Biochemist: What are we starting from?

Structural biologist: A nanobody facing a response regulatory domain-containing protein from Siphonobacter. Every structure and outcome here is computed, with no affinity measured.

Biochemist: Here is the target: MKRKDKQVVLIVEDNKEYQSLLALGHEKSRISCDYIFADSAENALLYLHDESPNLILLDYELPGINGLQLLDQLKKSESWKGIPVLMFSMHGTDKLVDRAYARGVQGFMDKPDDYASAIELWQDLPTFWRSNDVIREWD

And the starting nanobody, numbered sequentially rather than by an antibody scheme: QVQLVESGGGLVQAEGSLRLSCLVSGDVLFIFSMGWYRQAPGKQREFVARISRSGRTNYADSVRGRFTISKDNSKKTLYLQMGSLQPEDTAVYYCRLTSFKIYWGQGTQVTVSS

Computed backbone of the complex, before any changes:
């Protein structure tokens, strides 16, 4: 019998207070996935060198290499291009959203800014994974 | 095969009201957000209102307090209630849906006469 593997989410987010919001939302959401924080694009790449997450949650507003630059690197890599990426931003303009989709992001959302919206983000992931699997099967 | 069909536009007097609808047809597997945009003659398309998957709303300053975005998930329909309409609201109004890619409707004309 094949055991269903636990989903792992890599969260690329430099702000510790925001990391705490996401962690509290995860706890309350009771979703059965695991997660790991990377506080920079560089640290995310170090993690990806050794591990393969099921999803990357990617903040656009990162110091150094920003989220679009990291997204571009991920989608150009044979090793990583298959990992779905959800990008989020506090100030997502239409231009930013359009650029993210042009670079192959699987979705773009506003960053949760309170406890309830953080819980909802986590609770949406199973639906997202199922939908993304269907989309990838067609292309 | 996802299509967005706007309706409810037309000619209305200043200070009047209209309600726009956007019907989502086809199998949309996951919606991140939906919104309304408009393009007046000779101008670039501009943001009007957006509603997230969780129901959080965002409005352009020019319409805040006069327009209300809402959705009915069971009817797969997005709405824009437009009140206190002014001639500068005259435009083609477009529905936008953000999923695994971005979808646009073909637009509906709103004309506000003085």
């Amino acid at each position: 019998m094949k055991r269903k593997d636990k989903q792992v989410v890599l969260i690329v987010e430099d702000n510790k207070e925001y990391q705490s919001l996401l962690a509290l939302g995860h706890e309350k959401s009771r979703i059965s996935c695991d997660y790991i924080f990377a506080d920079s694009a560089e640290n995310a790449l170090l993690y990806l060198h050794d591990e393969s997450p099921n999803l990357i949650l990617l903040d656009y507003e990162l110091p150094g290499i920003n989220g679009l630059q990291l997204l571009d690197q991920l989608k150009k890599s044979e090793s990583w291009k298959g990992i779905p990426v959800l990008m989020f931003s506090m100030h997502g303009t239409d231009k930013l959203v359009d650029r993210a989709y042009a670079r192959g992001v699987q979705g773009f959302m506003d960053k949760p800014d309170d406890y309830a919206s953080a819980i909802e983000l986590w609770q949406d992931l199973p639906t997202f994974w199922r939908s993304n699997d269907v989309i990838r099967e067609w292309d | 095969q996802v299509q967005l069909v706007e309706s409810g536009g037309g000619l209305v007097q200043a200070e009047g009201s209209l309600r726009l609808s956007c019907l989502v047809s086809g199998d949309v597997l996951f919606i991140f957000s939906m919104g309304w945009y408009r393009q007046a003659p000779g101008k670039q398309r501009e943001f009007v209102a957006r509603i997230s998957r969780s129901g959080r709303t965002n409005y352009a300053d020019s319409v805040r307090g006069r327009f209300t975005i809402s959705k009915d998930n069971s009817k797969k329909t997005l709405y824009l209630q437009m009140g206190s309409l002014q001639p500068e609201d005259t435009a083609v109004y477009y529905c936008r849906l953000t999923s695994f890619k971005i979808y646009w409707g073909q637009g509906t004309q709103v004309t506000v006469s003085s």

How does it sit?

Structural biologist: CDR1 lays L29, F30 and F32 against a largely hydrophobic surface around the target's F128 and I135. In CDR3, F100 joins them, while T98, S99 and I102 meet target Y101. The nanobody's R53, R56 and R96 pair with aspartates, and framework Y37 hydrogen-bonds to target D94. Each trial makes replacements in the best nanobody so far, the incumbent.

Biochemist: Take F32M+R53K. F32 rests on the target's L86, G107, M109 and F128, and R53 pairs with its D124.

Structural biologist: Predicted binding is much weaker, and no reliable pose emerges. Both replacements keep the general chemistry, so ring shape or arginine's reach may matter.

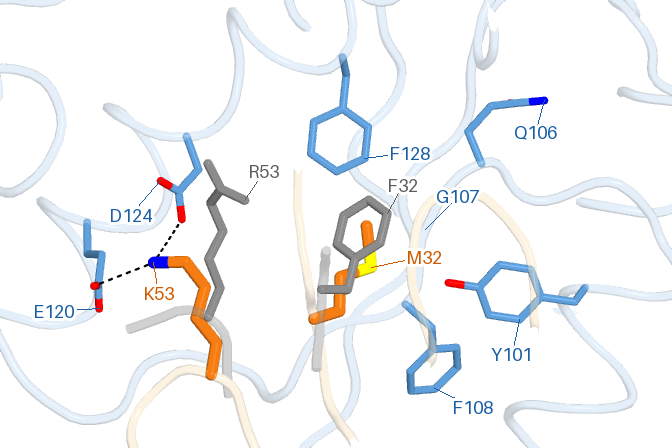
F32M+R53K near target G107, D124 and F128, with old side chains gray, new ones orange and target residues blue. Dashes in these pictures mark polar contacts in a single prediction; a bond that most other predictions lack is treated as absent in the text.

Biochemist: What about F32L+R96H? R96 forms a salt bridge with target D98.

Structural biologist: Predicted affinity is far lower, with no trustworthy pose. Leucine may underfill the ring's space, and histidine is short and mostly neutral.

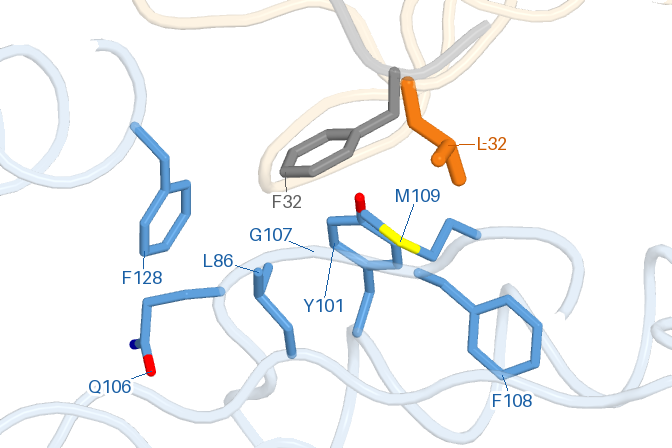
F32L overlaid on the earlier pose, near target L86, M109 and F128.

Biochemist: And F30H+R96D? F30 lies against the target's D124, T127 and F128.

Structural biologist: Much weaker predicted binding, and the placement is uncertain. Aspartate could repel target D98, and histidine makes a more polar partner for F128. The starting design remains the incumbent.

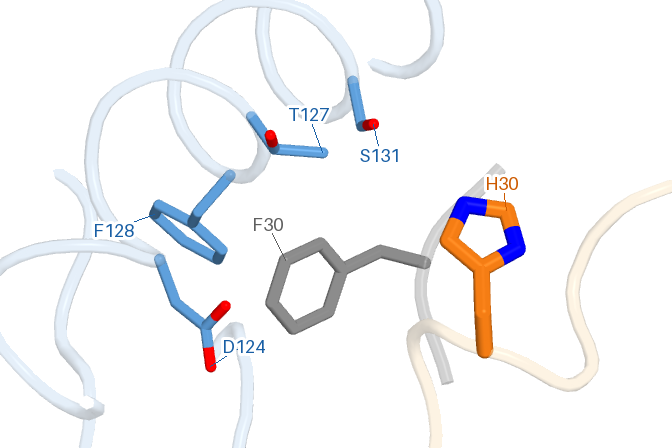
F30H overlaid on the earlier pose, near target D124, T127 and F128.

Biochemist: R56F+F100A? R56 pairs with target D113, and F100 touches the target's Q106, F128, S131, N132 and I135.

Structural biologist: Predicted affinity is lower. F56 trades the salt bridge for packing on target H91, A100 only grazes the surface, and L29 leaves target V134. Removing the ring probably leaves a gap, though the lost charge could also count.

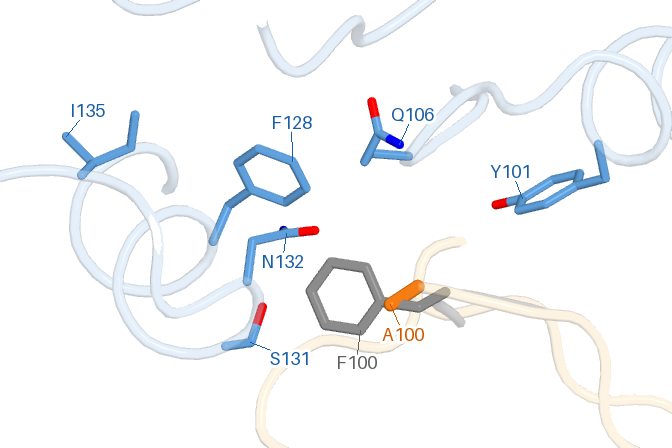
F100A near target Q106, F128 and I135.

Biochemist: L29F+I102H? L29 packs against the target's S131, V134 and I135, its backbone hydrogen-bonding to S131. I102 touches target Y101.

Structural biologist: Predicted binding is far weaker. Without a dependable pose, I cannot tell whether the added ring or the polar histidine is responsible.

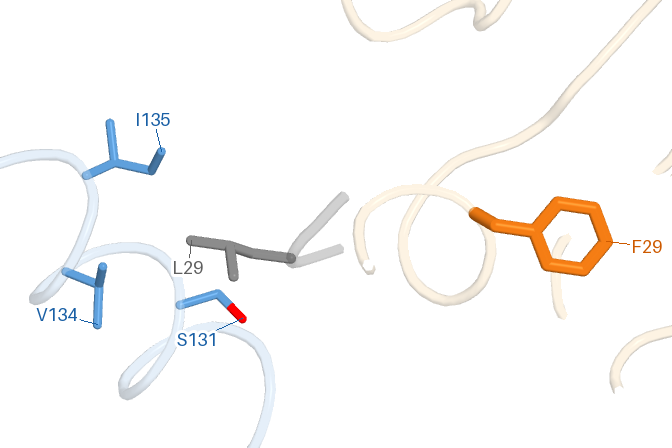
L29F overlaid on the earlier pose, near target S131, V134 and I135.

Biochemist: L29Y+R53Y? That changes the same leucine and the arginine on target D124.

Structural biologist: Predicted affinity is higher, making this the incumbent. Y29 keeps leucine's contacts. Y53 packs on the target's M109 and L121 and hydrogen-bonds to D124 and, through backbone, D110. The nanobody's S52 and S54 also gain contacts with D110. That broader CDR2 footprint may help, but neither tyrosine is tested alone.

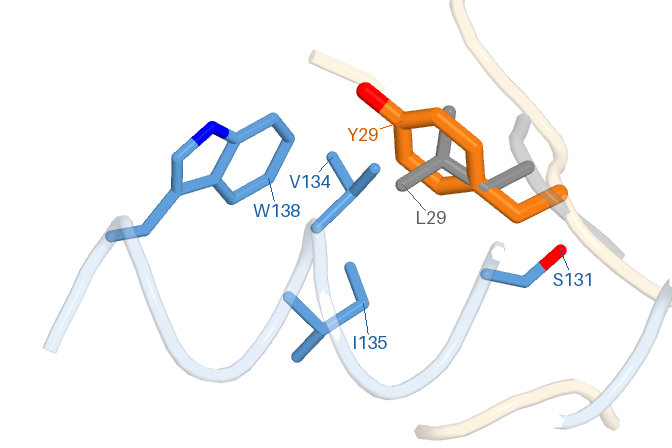
L29Y beside target S131, V134, I135 and W138.

Biochemist: S54G+F100Y? S54 now hydrogen-bonds to target D110, and F100 still sits by target F128 and I135.

Structural biologist: Predicted binding becomes much weaker. The pose shifts, G54 makes no lasting contact, Y100 packs only on target N132, and Y29 loses target I135. The added hydroxyl may fit poorly, while glycine removes a hydrogen-bonding side chain.

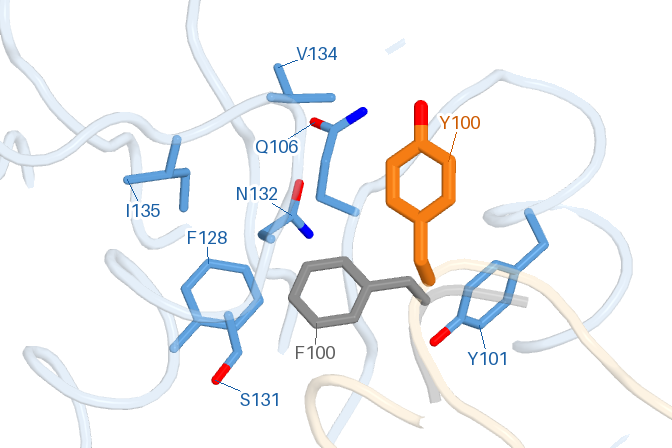
F100Y near target F128, N132 and I135.

Biochemist: F100W+I102V, then? Alongside that same phenylalanine, it changes I102, which touches the target's D98 and Y101.

Structural biologist: Far lower predicted affinity, with no convincing pose. Tryptophan may be too bulky for the site, and valine offers less packing surface.

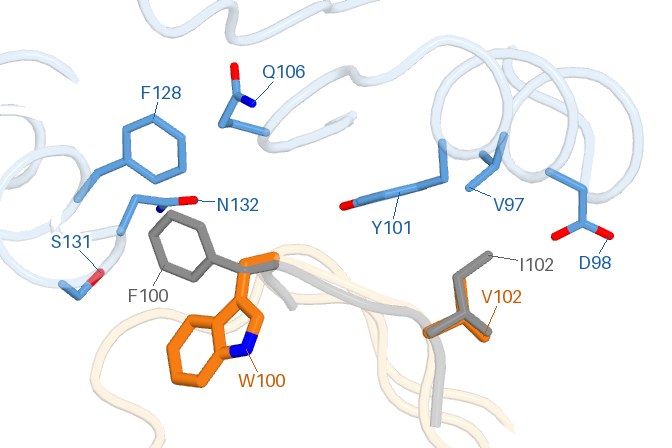
F100W+I102V near target D98, Y101 and F128.

Biochemist: T98L+S99G? T98 packs against target Y101, and the S99 backbone hydrogen-bonds to it.

Structural biologist: Predicted binding is stronger, and both replacements carry forward. L98 touches target V97 as well as Y101, and G99 keeps the backbone bond, although R96 loses its bridge to target D98. Leucine plausibly suits this hydrophobic patch, and glycine may let the loop settle.

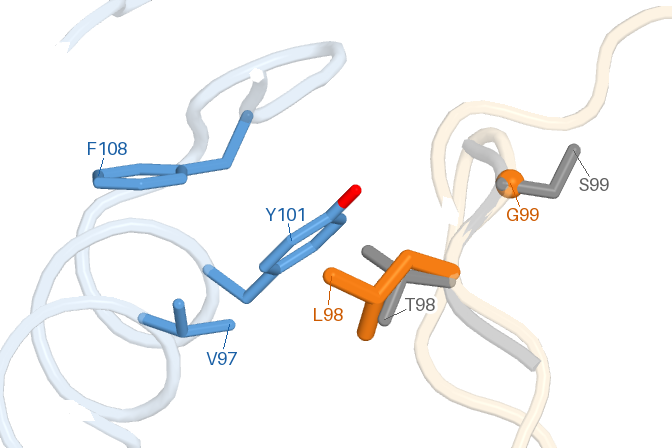
T98L+S99G beside target V97, Y101 and F108.

Biochemist: F30R+L98E? F30 lies by target D124 and F128, and L98 covers target V97 and Y101.

Structural biologist: This has lower predicted affinity. R30 bridges to D124, and E98 keeps the packing and adds a backbone bond to Y101. But the pose moves: Y29 loses packing on target S131 and I135, and F32 on target L86. Even with R96 regaining target D98, the polar gains apparently do not repay that loss.

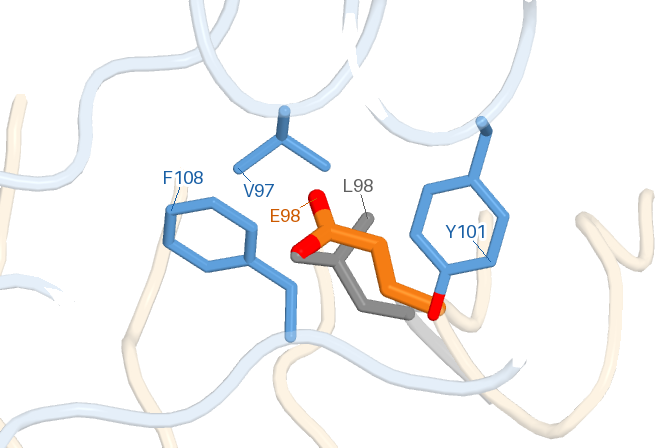
L98E beside target V97, Y101 and F108.

Biochemist: S54T+L98P? These are the serine bonded to target D110 and that same leucine.

Structural biologist: Predicted binding is far weaker, and the pose is unresolved. Proline could distort CDR3 where it meets target Y101, though threonine's branching may contribute.

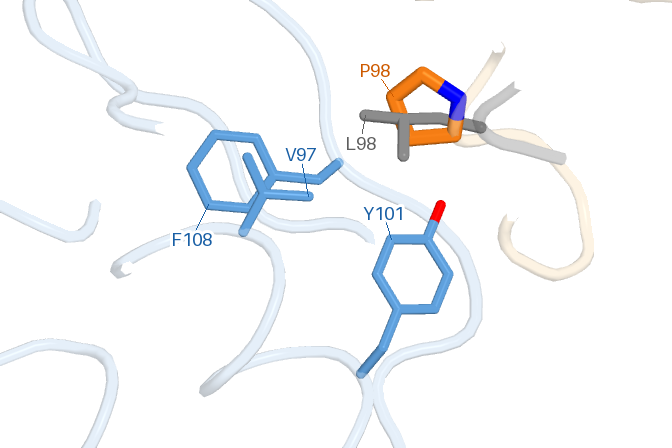
L98P near target V97, Y101 and F108.

Biochemist: S33E+Y53R? S33 has no persistent contact, while Y53 touches the target's M109, L121, D110 and D124.

Structural biologist: Predicted affinity is higher, so this becomes the incumbent. R53 restores the D124 salt bridge, and Y29 regains its backbone bond to target S131. R50 now pairs with target D110 instead of D94. Yet E33 sits near the like-charged D110, and S52 loses its contacts there, so the contacts explain the gain only partly.

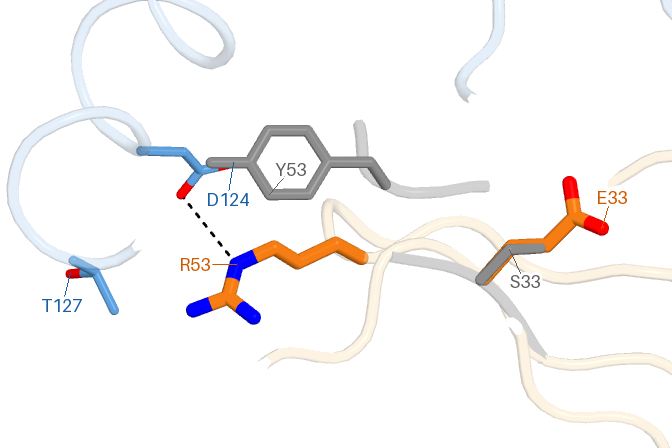
S33E+Y53R, with the earlier binder overlaid on the new pose and target D124 and T127 drawn.

Biochemist: R50W+F100M? That replaces the arginine on target D110 and the ring between target Q106 and I135.

Structural biologist: Much weaker predicted binding. W50 packs against D110, and R56 takes over the bridge. M100 reaches only the target's F128 and S131, suggesting that a flexible chain covers this site less well than a phenyl ring.

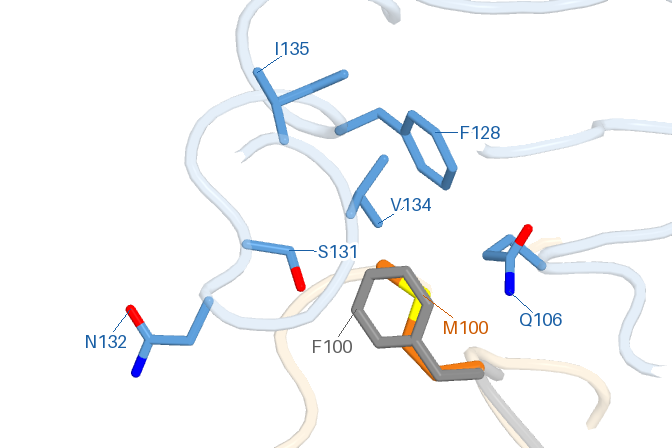
F100M near target F128, S131 and I135.

Biochemist: Y29E+S54T? Y29 covers the target's S131, V134 and I135, while S54 now only brushes target E120.

Structural biologist: Predicted affinity comes out lower. E29 keeps the backbone bond but none of the packing, and F100 loses target I135. T54 remains peripheral, so a charge on the hydrophobic patch is the likelier cause.

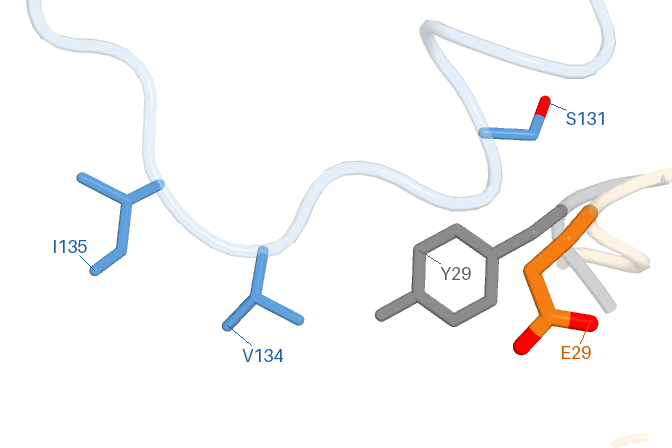
Y29E beside target S131, V134 and I135.

Biochemist: F30L+G99F? F30 contacts the target's D124, T127 and F128, and G99 bonds through its backbone to target Y101.

Structural biologist: Predicted binding is much weaker. F99 keeps that bond, but L30 misses T127, and Y29 loses target V134, I135 and its S131 hydrogen bond. Either the smaller residue at 30 or the bulk at 99 could be unseating CDR1.

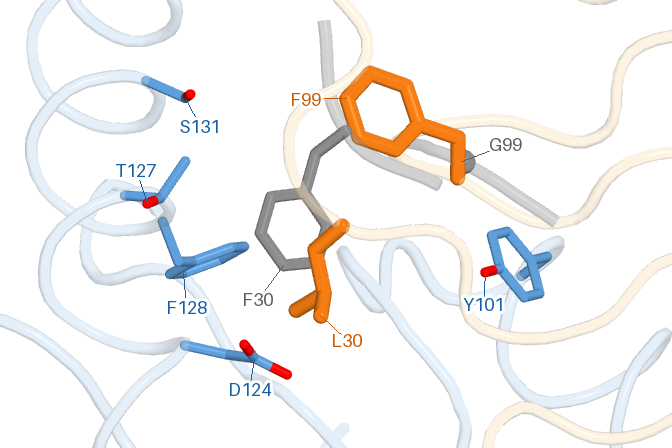
F30L+G99F near target Y101, T127 and F128.

Biochemist: Y29L+L98E? These residues lie on target V134 and I135, and on target V97 and Y101, respectively.

Structural biologist: Lower predicted affinity. L29 keeps the contacts and adds target W138, but E98 scarcely reaches V97 or Y101, and R96 switches from target D94 to D98. Glutamate's poor match to that patch seems the likelier explanation.

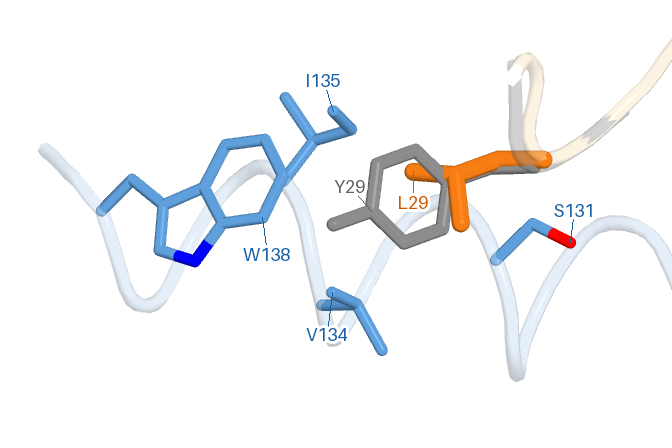
Y29L beside target V134, I135 and W138.

Biochemist: Which design is best overall?

Structural biologist: The one carrying L29Y+S33E+T98L+S99G, with R53 restored. Its modelled interface is confident, and its predicted binding is far stronger than the start's.

Its sequence is: QVQLVESGGGLVQAEGSLRLSCLVSGDVYFIFEMGWYRQAPGKQREFVARISRSGRTNYADSVRGRFTISKDNSKKTLYLQMGSLQPEDTAVYYCRLLGFKIYWGQGTQVTVSS

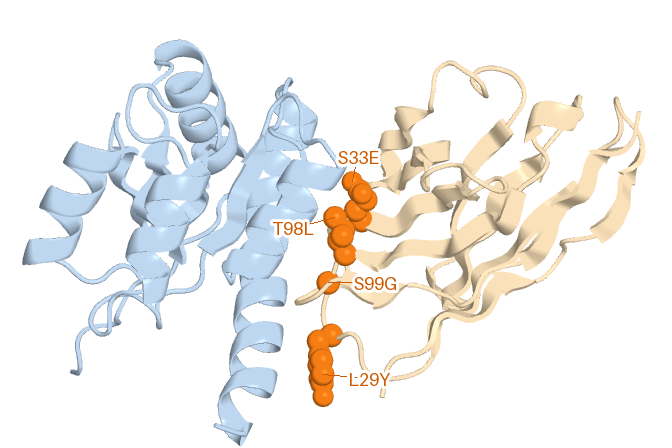
The final complex, target pale blue and nanobody pale orange, with side chains that differ from the start as orange spheres.

Biochemist: So what does this target want from a binder?

Structural biologist: The predictions favor hydrophobic packing edged with positive charge. They favor phenylalanines at nanobody positions 30, 32 and 100 around target F128, tyrosine at 29 over target V134 and I135, and leucine at 98 on target V97 and Y101. Glycine suffices at 99, where the backbone does the bonding, and I102 adds packing on target Y101. Around the edge, the nanobody's R50, R53, R56 and R96 pair with the target's D110, D124, D114 and D94, and Y37 hydrogen-bonds to D94.

They disfavor replacing those phenylalanines, putting glutamate at 29 or 98, or putting proline at 98. Because replacements always come in pairs, each single-position preference remains an inference.